The target is the Transcription regulator PadR N-terminal domain-containing protein from Nostoc.

Target sequence: MNKDESEVFNLLKKAGPLRAVQIYETLHMGFHRLYPALHNLRKQGFIQGRKQPGNKLTYELTGLQPPK

Starting antibody Fv, with heavy (HC) and light (LC) chains each numbered sequentially: VH: EVQLVESGGGVVQPGGSLRLSCAASGFTFSDYAMSWIRQAPGKGLEWVSGIEPDPEYTYYRDSVKGRFTISRDNSRKTLYLQMNSLRAEDTAVYYCARDLERGLGSFGLLYWGQGTTVTVSS VL: DIVMTQTPLSLPVTPGEPASISCRSNQDLFPIFDFYLLEWYLQKPGQSPRLLIYKASNRASGVPDRFSGSGAGTDFTLRISRVEAEDVGVYYCMQSHGYTSTFGQGTKVDIK

Modelled complex:
């Protein structure tokens, strides 16, 4: 995981499920950084999107631990 | 109202340098992400670079990384593009553009300048 | 890099008739923020580009309701329900899913 991915992972570990806009607001991570970070964490299976009422997607840890 | 005015274009030899400026007025410059877009003669639009309200966070198309540097001076309401090691393929009209919404991300380039012309030829 | 391919590249139109422009990506675009980071622009002859559609389907302020955007995944469409003479120019899609943004190659719309 790169630095941006680690920041997102650790936020979700601490805060639980969040929408992408909440992660954006909390980390002040621009969308050109946040999009790849979320995409890569999802692709590697460390996080998943879960559909919520109102067609809103939250992201949460899957329980898979990253190396070291 | 919102105005963006590019300047600094000109004719330069391959390997040369130019610095483009974009003077902004009519909005709170420091709240918005900004972009540079170029258009070669008779060709389509090409996104070149972007910068967040925080000048530390910058983005580049691959073909200009290491050669071009986007920057901004929020107190002077000015966006810059330093272009080094210029090549013939960098010949284009260069536009600056402001994001649709305040904040860190781009959701549409709402306001565009008139463009400034860069010609790279021997 | 995500490559956006527009079809057709040239679109002769008759005023009053509908028109459609397709923009297709080489990668599946995921709406990670609950929307697509996809826009449509019009560049009229001799002018700077103008934003028409953002987030795939939202009209920018002042854009007539004859313009509409739709699509998902790899396929996005700009539709003009009734073309007017003032609609001539080159239309571009742009996507911002990742570290950079990329334009399609453009579609020249002109009167037959």
């Amino acid at each position: 995981m790169n630095k941006d991915e680690s920041e997102v992972f650790n936020l979700l570990k601490k805060a639980g499920p969040l929408r992408a806009v909440q992660i954006y607001e909390t980390l002040h991570m621009g969308f050109h950084r946040l999009y790849p970070a979320l995409h890569n964490l999802r692709k590697q299976g460390f996080i998943q999107g879960r559909k919520q009422p109102g067609n809103k997607l939250t992201y949460e840890l899957t329980g898979l631990q990253p190396p070291k | 109202e919102v105005q963006l005015v590019e300047s600094g274009g000109g004719v330069v030899q391959p390997g040369g340098s130019l610095r483009l400026s974009c003077a902004a007025s009519g909005f709170t410059f420091s709240d918005y992400a900004m972009s540079w877009i170029r258009q070669a003669p008779g060709k389509g639009l090409e996104w070149v670079s972007g910068i967040e309200p925080d000048p530390e966070y910058t983005y580049y198309r691959d073909s200009v990384k290491g050669r071009f540097t986007i920057s901004r001076d929020n107190s002077r309401k000015t966006l810059y593009l330093q272009m080094n090691s210029l090549r013939a393929e960098d010949t284009a009209v260069y536009y600056c553009a402001r994001d649709l919404e305040r904040g860190l991300g781009s959701f549409g380039l709402l306001y565009w300048g008139q463009g400034t012309t860069v010609t790279v030829s021997s | 890099d995500i490559v956006m391919t527009q079809t057709p590249l040239s679109l002769p139109v008759t005023p009053g008739e509908p028109a459609s422009i397709s923009c297709r990506s080489n990668q599946d675009l995921f709406p990670i923020f609950d929307f697509y980071l996809l826009e449509w622009y019009l560049q009229k002859p001799g002018q700077s580009p103008r934003l028409l559609i953002y987030k795939a389907s939202n009209r920018a302020s002042g854009v007539p309701d004859r313009f509409s955007g739709s699509g998902a995944g790899t396929d996005f469409t700009l539709r003009i329900s009734r073309v007017e003479a003032e609609d001539v120019g080159v239309y571009y899609c742009m996507q911002s899913h990742g570290y950079t943004s990329t334009f399609g190659q453009g579609t020249k719309v002109d009167i037959k």

All structures and binding outcomes here are computational predictions, and none has been measured.

The first trial is LC G98→H, in CDR-L3, where the glycine backbone hydrogen-bonds to the target's H32. The predicted binding call is much weaker than the starting design. The variant has no reliable placement on the target. Glycine needs little room and allows unusual backbone angles, so a ring here may crowd the interface or distort the loop.

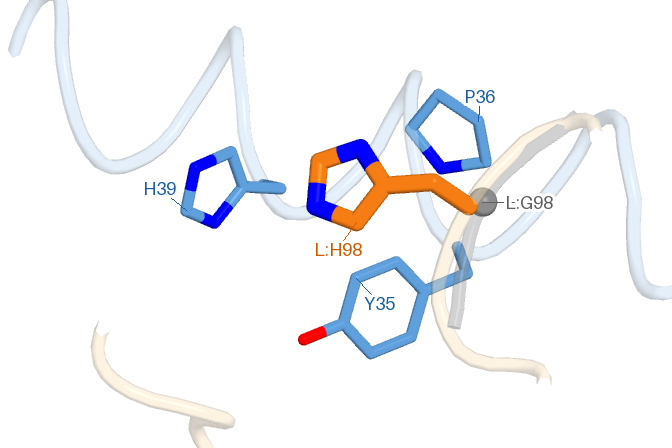
LC G98→H near target Y35, P36 and H39, with the old side chain gray, the new one orange and target residues blue. Throughout, dashed lines are the polar contacts of just the one model drawn; only those that persist from model to model count as bonds in the text.

Trial 2 is LC I32→L, in CDR-L1. The isoleucine rests against target Y35, L38, H39 and Y59, and its backbone hydrogen-bonds to that Y59. Introducing leucine is predicted to leave binding about the same, and the mutation is not kept. Leucine holds on to Y35 alone, which suggests that a similar hydrophobic side chain can serve here even with less contact.

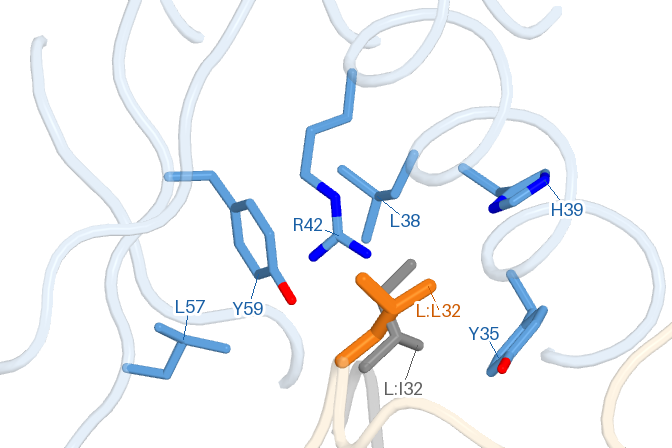
LC I32→L with target Y35, L38, H39, R42, L57 and Y59.

Trial 3 pairs LC A60→F in CDR-L2 with LC S96→N in CDR-L3. The alanine has no lasting contact with the target, and the serine only grazes target H32. In summary, the pair is a predicted setback. No dependable pose emerges. Both mutations add bulk that could disturb the loops, but their effects cannot be separated.

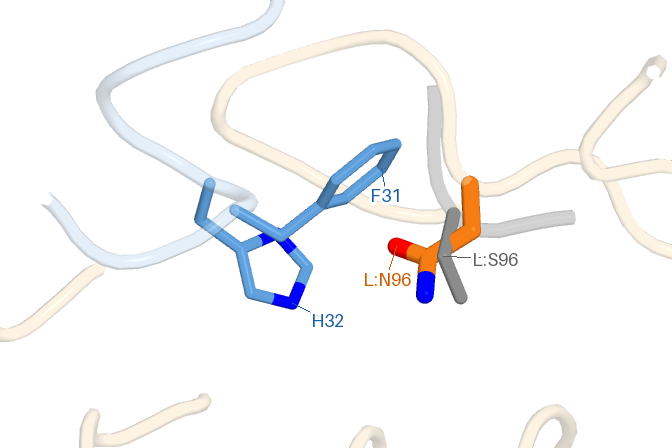
LC S96→N beside target F31 and H32.

Trial 4 combines LC D34→Y and LC L37→Y in CDR-L1. The aspartate forms a salt bridge with target R19 and a hydrogen bond to the backbone of target L57, while the leucine lies against target F31. With both tyrosines, the modelled complex seems far more loosely bound. Its arrangement is uncertain. Losing the charge pair or crowding F31 could each be responsible.

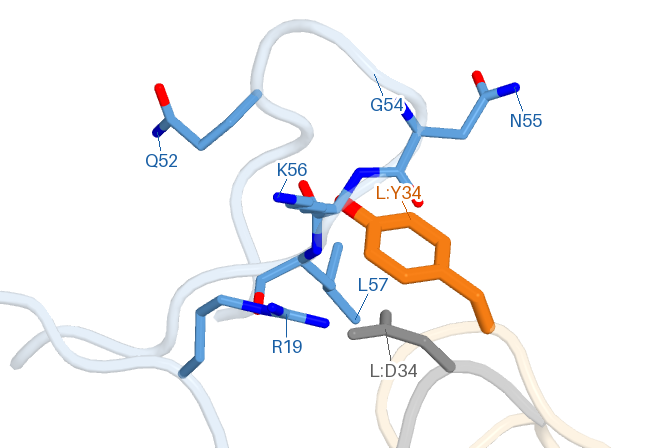
LC D34→Y, laid onto the earlier pose, with target R19, Q52, G54, N55, K56 and L57.

Trial 5 makes LC H97→L, at a CDR-L3 residue that leans on target Y35. The call is weakened predicted binding relative to the best design so far, still the starting one. The model cannot place this variant with confidence. Leucine's branched shape may fit poorly against the tyrosine ring, so hydrophobicity alone seems insufficient here.

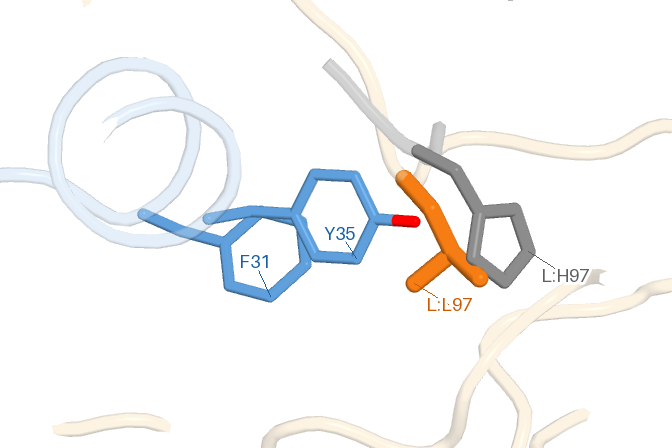
LC H97→L next to target F31 and Y35.

Trial 6 is LC G98→D, again replacing the glycine whose backbone bonds to target H32. Introducing aspartate is expected to lower binding sharply. Once more, no trustworthy pose is found. Since two quite different side chains fare alike, the position probably depends on glycine's small size or backbone freedom.

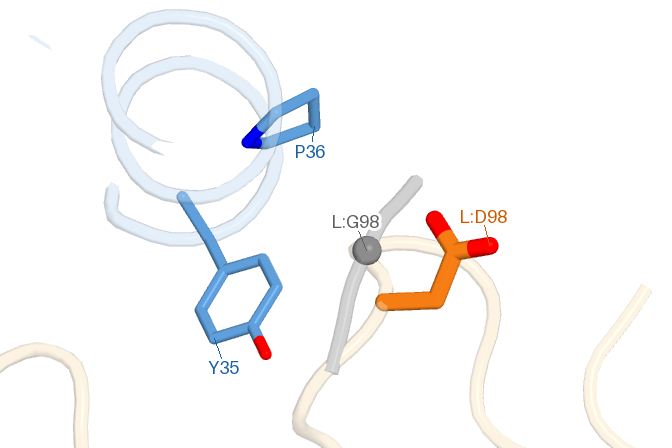
LC G98→D, laid onto the earlier pose, near target Y35 and P36.

Trial 7 moves to CDR-H2 with HC Y57→R, where the tyrosine lies along target R33. This comes out as a neutral change in the prediction and is not carried forward. The arginine still touches R33 and adds a hydrogen bond to the backbone of target H28. However, it brings two positive charges together, and HC S106 loses contact with target F31. The gain and the costs plausibly cancel.

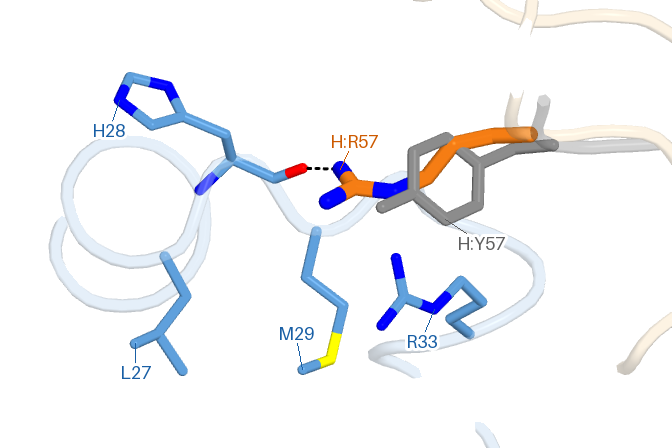
HC Y57→R with target L27, H28, M29 and R33.

Trial 8 joins HC A33→S in CDR-H1 to HC Y59→R in CDR-H2. The alanine makes no consistent target contact, whereas the tyrosine sits against target H32 and R33. With the pair, the predicted complex seems much more loosely bound. There is no reliable structure to inspect, and this trial alone cannot say which mutation matters.

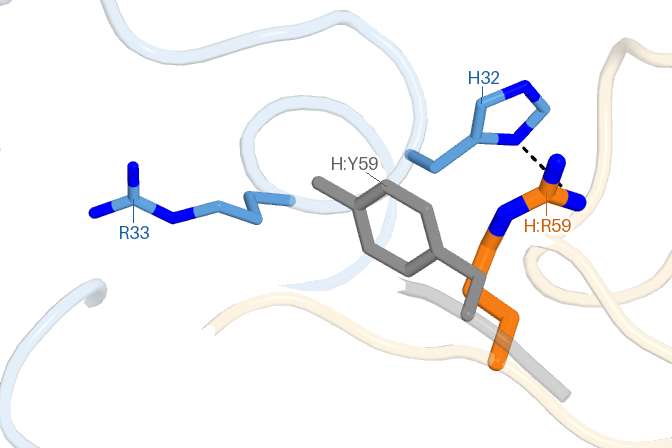
HC Y59→R beside target H32 and R33.

Trial 9 takes HC Y59→R by itself, replacing the same tyrosine against target H32 and R33. Predicted binding improves, and this becomes the best design so far. The arginine both touches and hydrogen-bonds to H32, and the pose shifts. HC E52 and HC D99 now reach H32 too, the aspartate with a hydrogen bond, while HC L104 gives up its contacts with target Y24 and H28.

The likely benefit is a polar cluster around the target histidine, whose ring can both donate and accept hydrogen bonds. The result also implicates HC A33→S in the previous trial's loss, at least alongside this arginine, even though the alanine has no steady hold on the target.

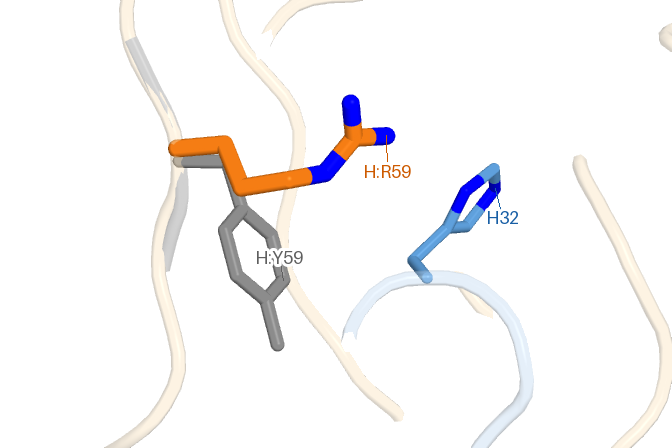
HC Y59→R at target H32, with the old binder laid onto the new pose.

Trial 10 is LC D28→E, at a CDR-L1 aspartate that forms a salt bridge with target R42. Introducing glutamate is predicted to raise binding, and it is carried forward with HC R59. The salt bridge persists. Elsewhere, HC Y57 gains a hydrogen bond to target R33, the backbone bond to target Y24 passes from HC G103 to HC R102, and LC I32 stops packing against target Y59. The longer acid may preserve the charge pair while letting the rest of the antibody settle differently.

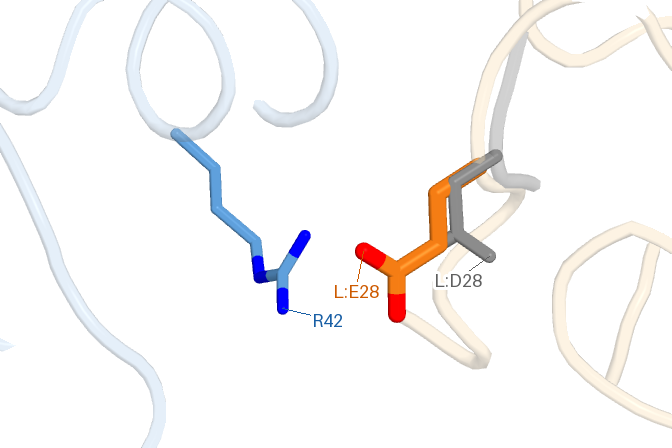
LC D28→E with target R42.

Trial 11 combines LC I32→L and LC H97→M. At this stage the isoleucine touches target Y35 and L38 and bonds through its backbone to target Y59, and the histidine also rests on Y35. The prediction amounts to an improvement, and both mutations join the best design so far.

LC L32 now contacts target Y35, L38, H39 and Y59, with its backbone bonding to Y35, and LC M97 stays against the same ring. HC E52 adds contact with target G30 and a bond to the backbone of H32, and HC Y57 reaches target M29. Hydrogen bonds from HC Y57, HC R59 and LC Q27 are lost. Flexible, unbranched methionine may follow the Y35 ring better than leucine does at LC 97. Still, methionine is not tested alone, and LC I32→L was neutral only in an earlier background, so the credit belongs to the pair.

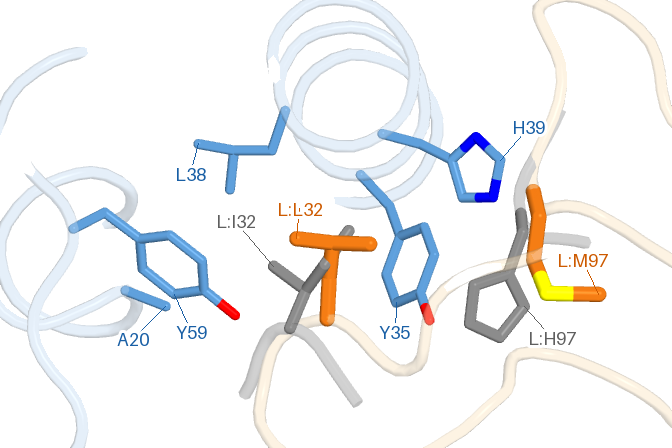
LC I32→L and LC H97→M with target A20, Y35, L38, H39 and Y59.

Trial 12 is HC L104→V, in CDR-H3, where the leucine nestles against target Y24 and F31. With valine, the modelled complex seems far more loosely bound. The new residue keeps no stable target contact, and the recent gains at HC E52 and HC Y57 disappear. Valine is probably too short to reach the two aromatic rings.

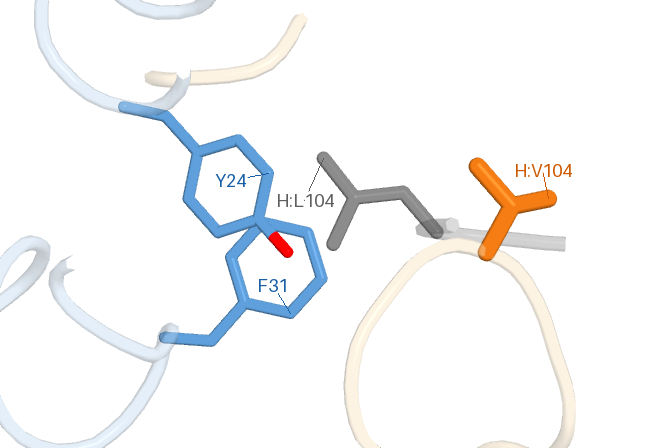
HC L104→V near target Y24 and F31.

Trial 13 is LC Y99→F, in CDR-L3. The tyrosine covers target P36 and hydrogen-bonds to target N2 and E5. The call is greatly weakened predicted binding. The pose becomes uncertain, but since phenylalanine differs only in lacking the hydroxyl, that group's bonds near the target's N-terminus are the likely loss.

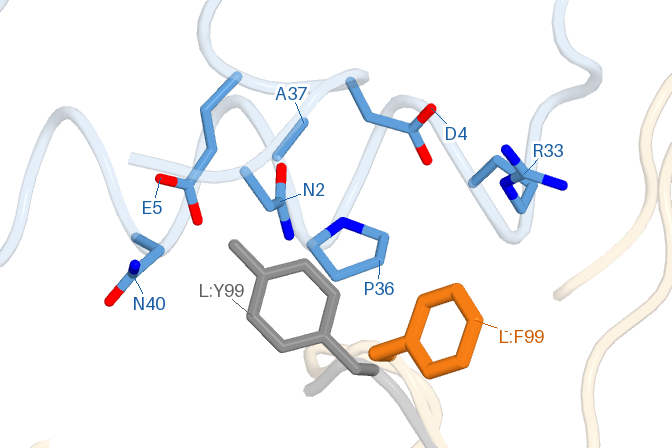
LC Y99→F, laid onto the earlier pose, with target N2, D4, E5, R33, P36, A37 and N40.

Trial 14 makes HC D99→N, at the CDR-H3 aspartate that touches and hydrogen-bonds to target H32. Introducing asparagine is expected to lower binding substantially. The variant cannot be positioned reliably. Asparagine is nearly the same size, so the negative charge or the stronger hydrogen-bond acceptance of a carboxylate probably matters beside this histidine.

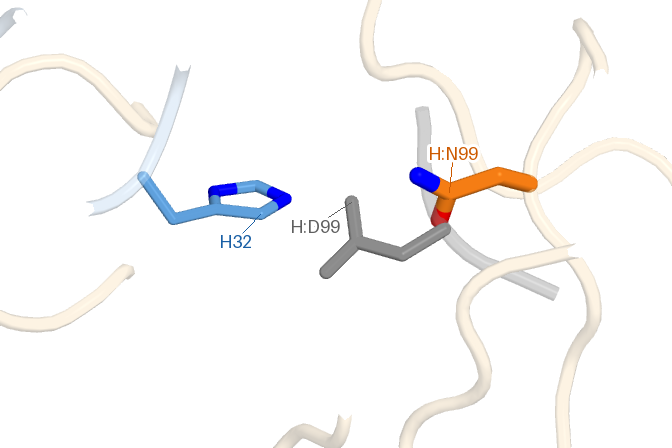
HC D99→N beside target H32.

Trial 15 is HC R102→I, at a CDR-H3 residue that bonds to target Y24 through its backbone. This is a large predicted setback. The backbone bond survives, so the local contact does not explain the result. Farther away, HC E52 loses its bond to the target H32 backbone, HC Y57 leaves target M29, and HC F107 leaves target F31. A side chain that branches close to the backbone may alter the loop's shape and the seating of the heavy chain.

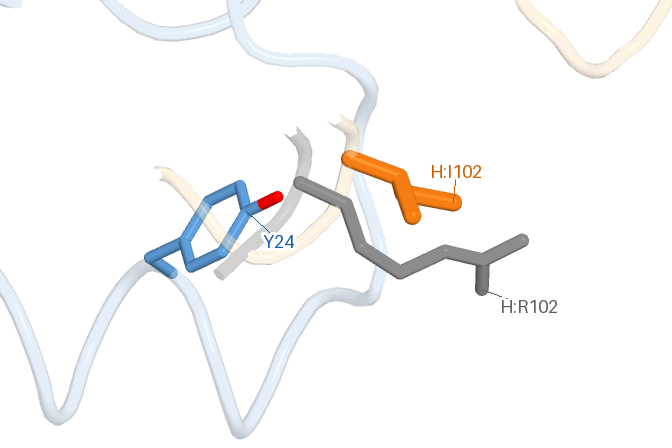
HC R102→I with target Y24.

Trial 16 pairs HC R59→Y with LC M97→S. The arginine lies against target H32 and R33, and the methionine against target Y35. With these mutations, the predicted complex seems much more loosely bound. No convincing pose remains. Restoring tyrosine undoes an earlier gain, and serine offers little surface to Y35, so either or both may contribute.

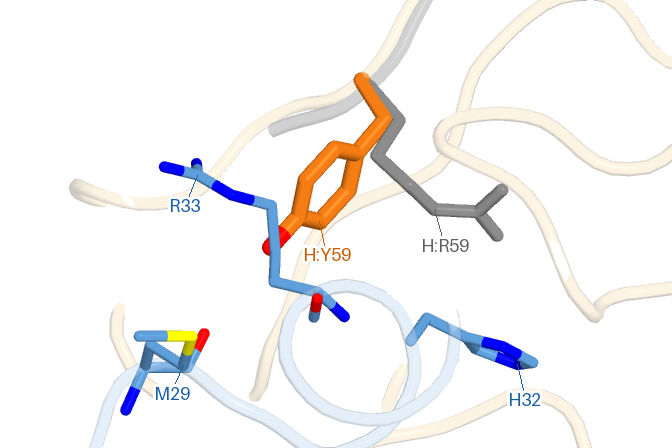
HC R59→Y, laid onto the earlier pose, with target M29, H32 and R33.

The best design overall comes from trial 11 and carries HC Y59→R, LC D28→E, LC I32→L and LC H97→M. It is predicted to bind far better than the starting design, and its interface is modelled with confidence.

Final sequence: VH: EVQLVESGGGVVQPGGSLRLSCAASGFTFSDYAMSWIRQAPGKGLEWVSGIEPDPEYTRYRDSVKGRFTISRDNSRKTLYLQMNSLRAEDTAVYYCARDLERGLGSFGLLYWGQGTTVTVSS VL: DIVMTQTPLSLPVTPGEPASISCRSNQELFPLFDFYLLEWYLQKPGQSPRLLIYKASNRASGVPDRFSGSGAGTDFTLRISRVEAEDVGVYYCMQSMGYTSTFGQGTKVDIK

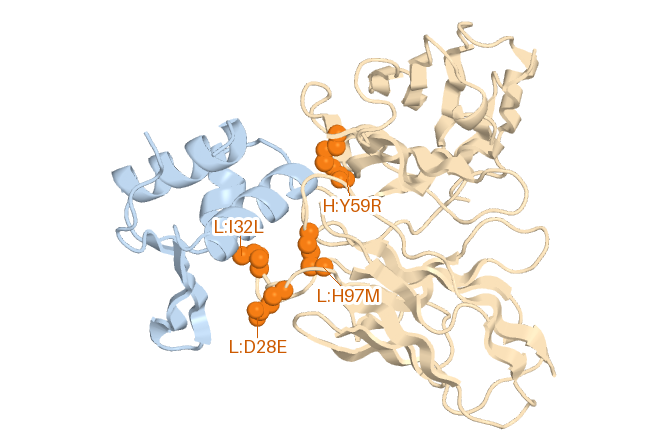
The whole final complex, with the target pale blue, the binder pale orange and side chains that differ from the start as orange spheres.

The predictions favor a binder that covers the target's helical aromatics, Y24, F31 and Y35, with well-fitted hydrophobic side chains. HC L104 needs enough length to reach Y24 and F31, and HC L100 and F107 add to the cover on F31. LC F33, F35 and L37 span target F31 and Y35, while LC L32 and M97, favored as a pair, also gather on Y35.

Target H32 is best served by polar partners, with aspartate at HC 99, arginine preferred to tyrosine at HC 59, and HC E52 bonding to the nearby target backbone. At the edges, the predictions favor tyrosine at LC 99 for target N2 and E5, and glutamate over aspartate at LC 28, although its salt bridge to target R42 is not among the final model's contacts. LC I32 and HC Y57 each tolerate the one substitution tried alone.

The changes to avoid, by these predictions, are replacing LC G98, shortening HC L104, neutralizing HC D99, removing the LC Y99 hydroxyl, and placing leucine at LC 97 or tyrosines at both LC 34 and 37. HC R102 and HC A33 are also best left alone, since even side chains with no steady target contact appear to help hold this interface in place.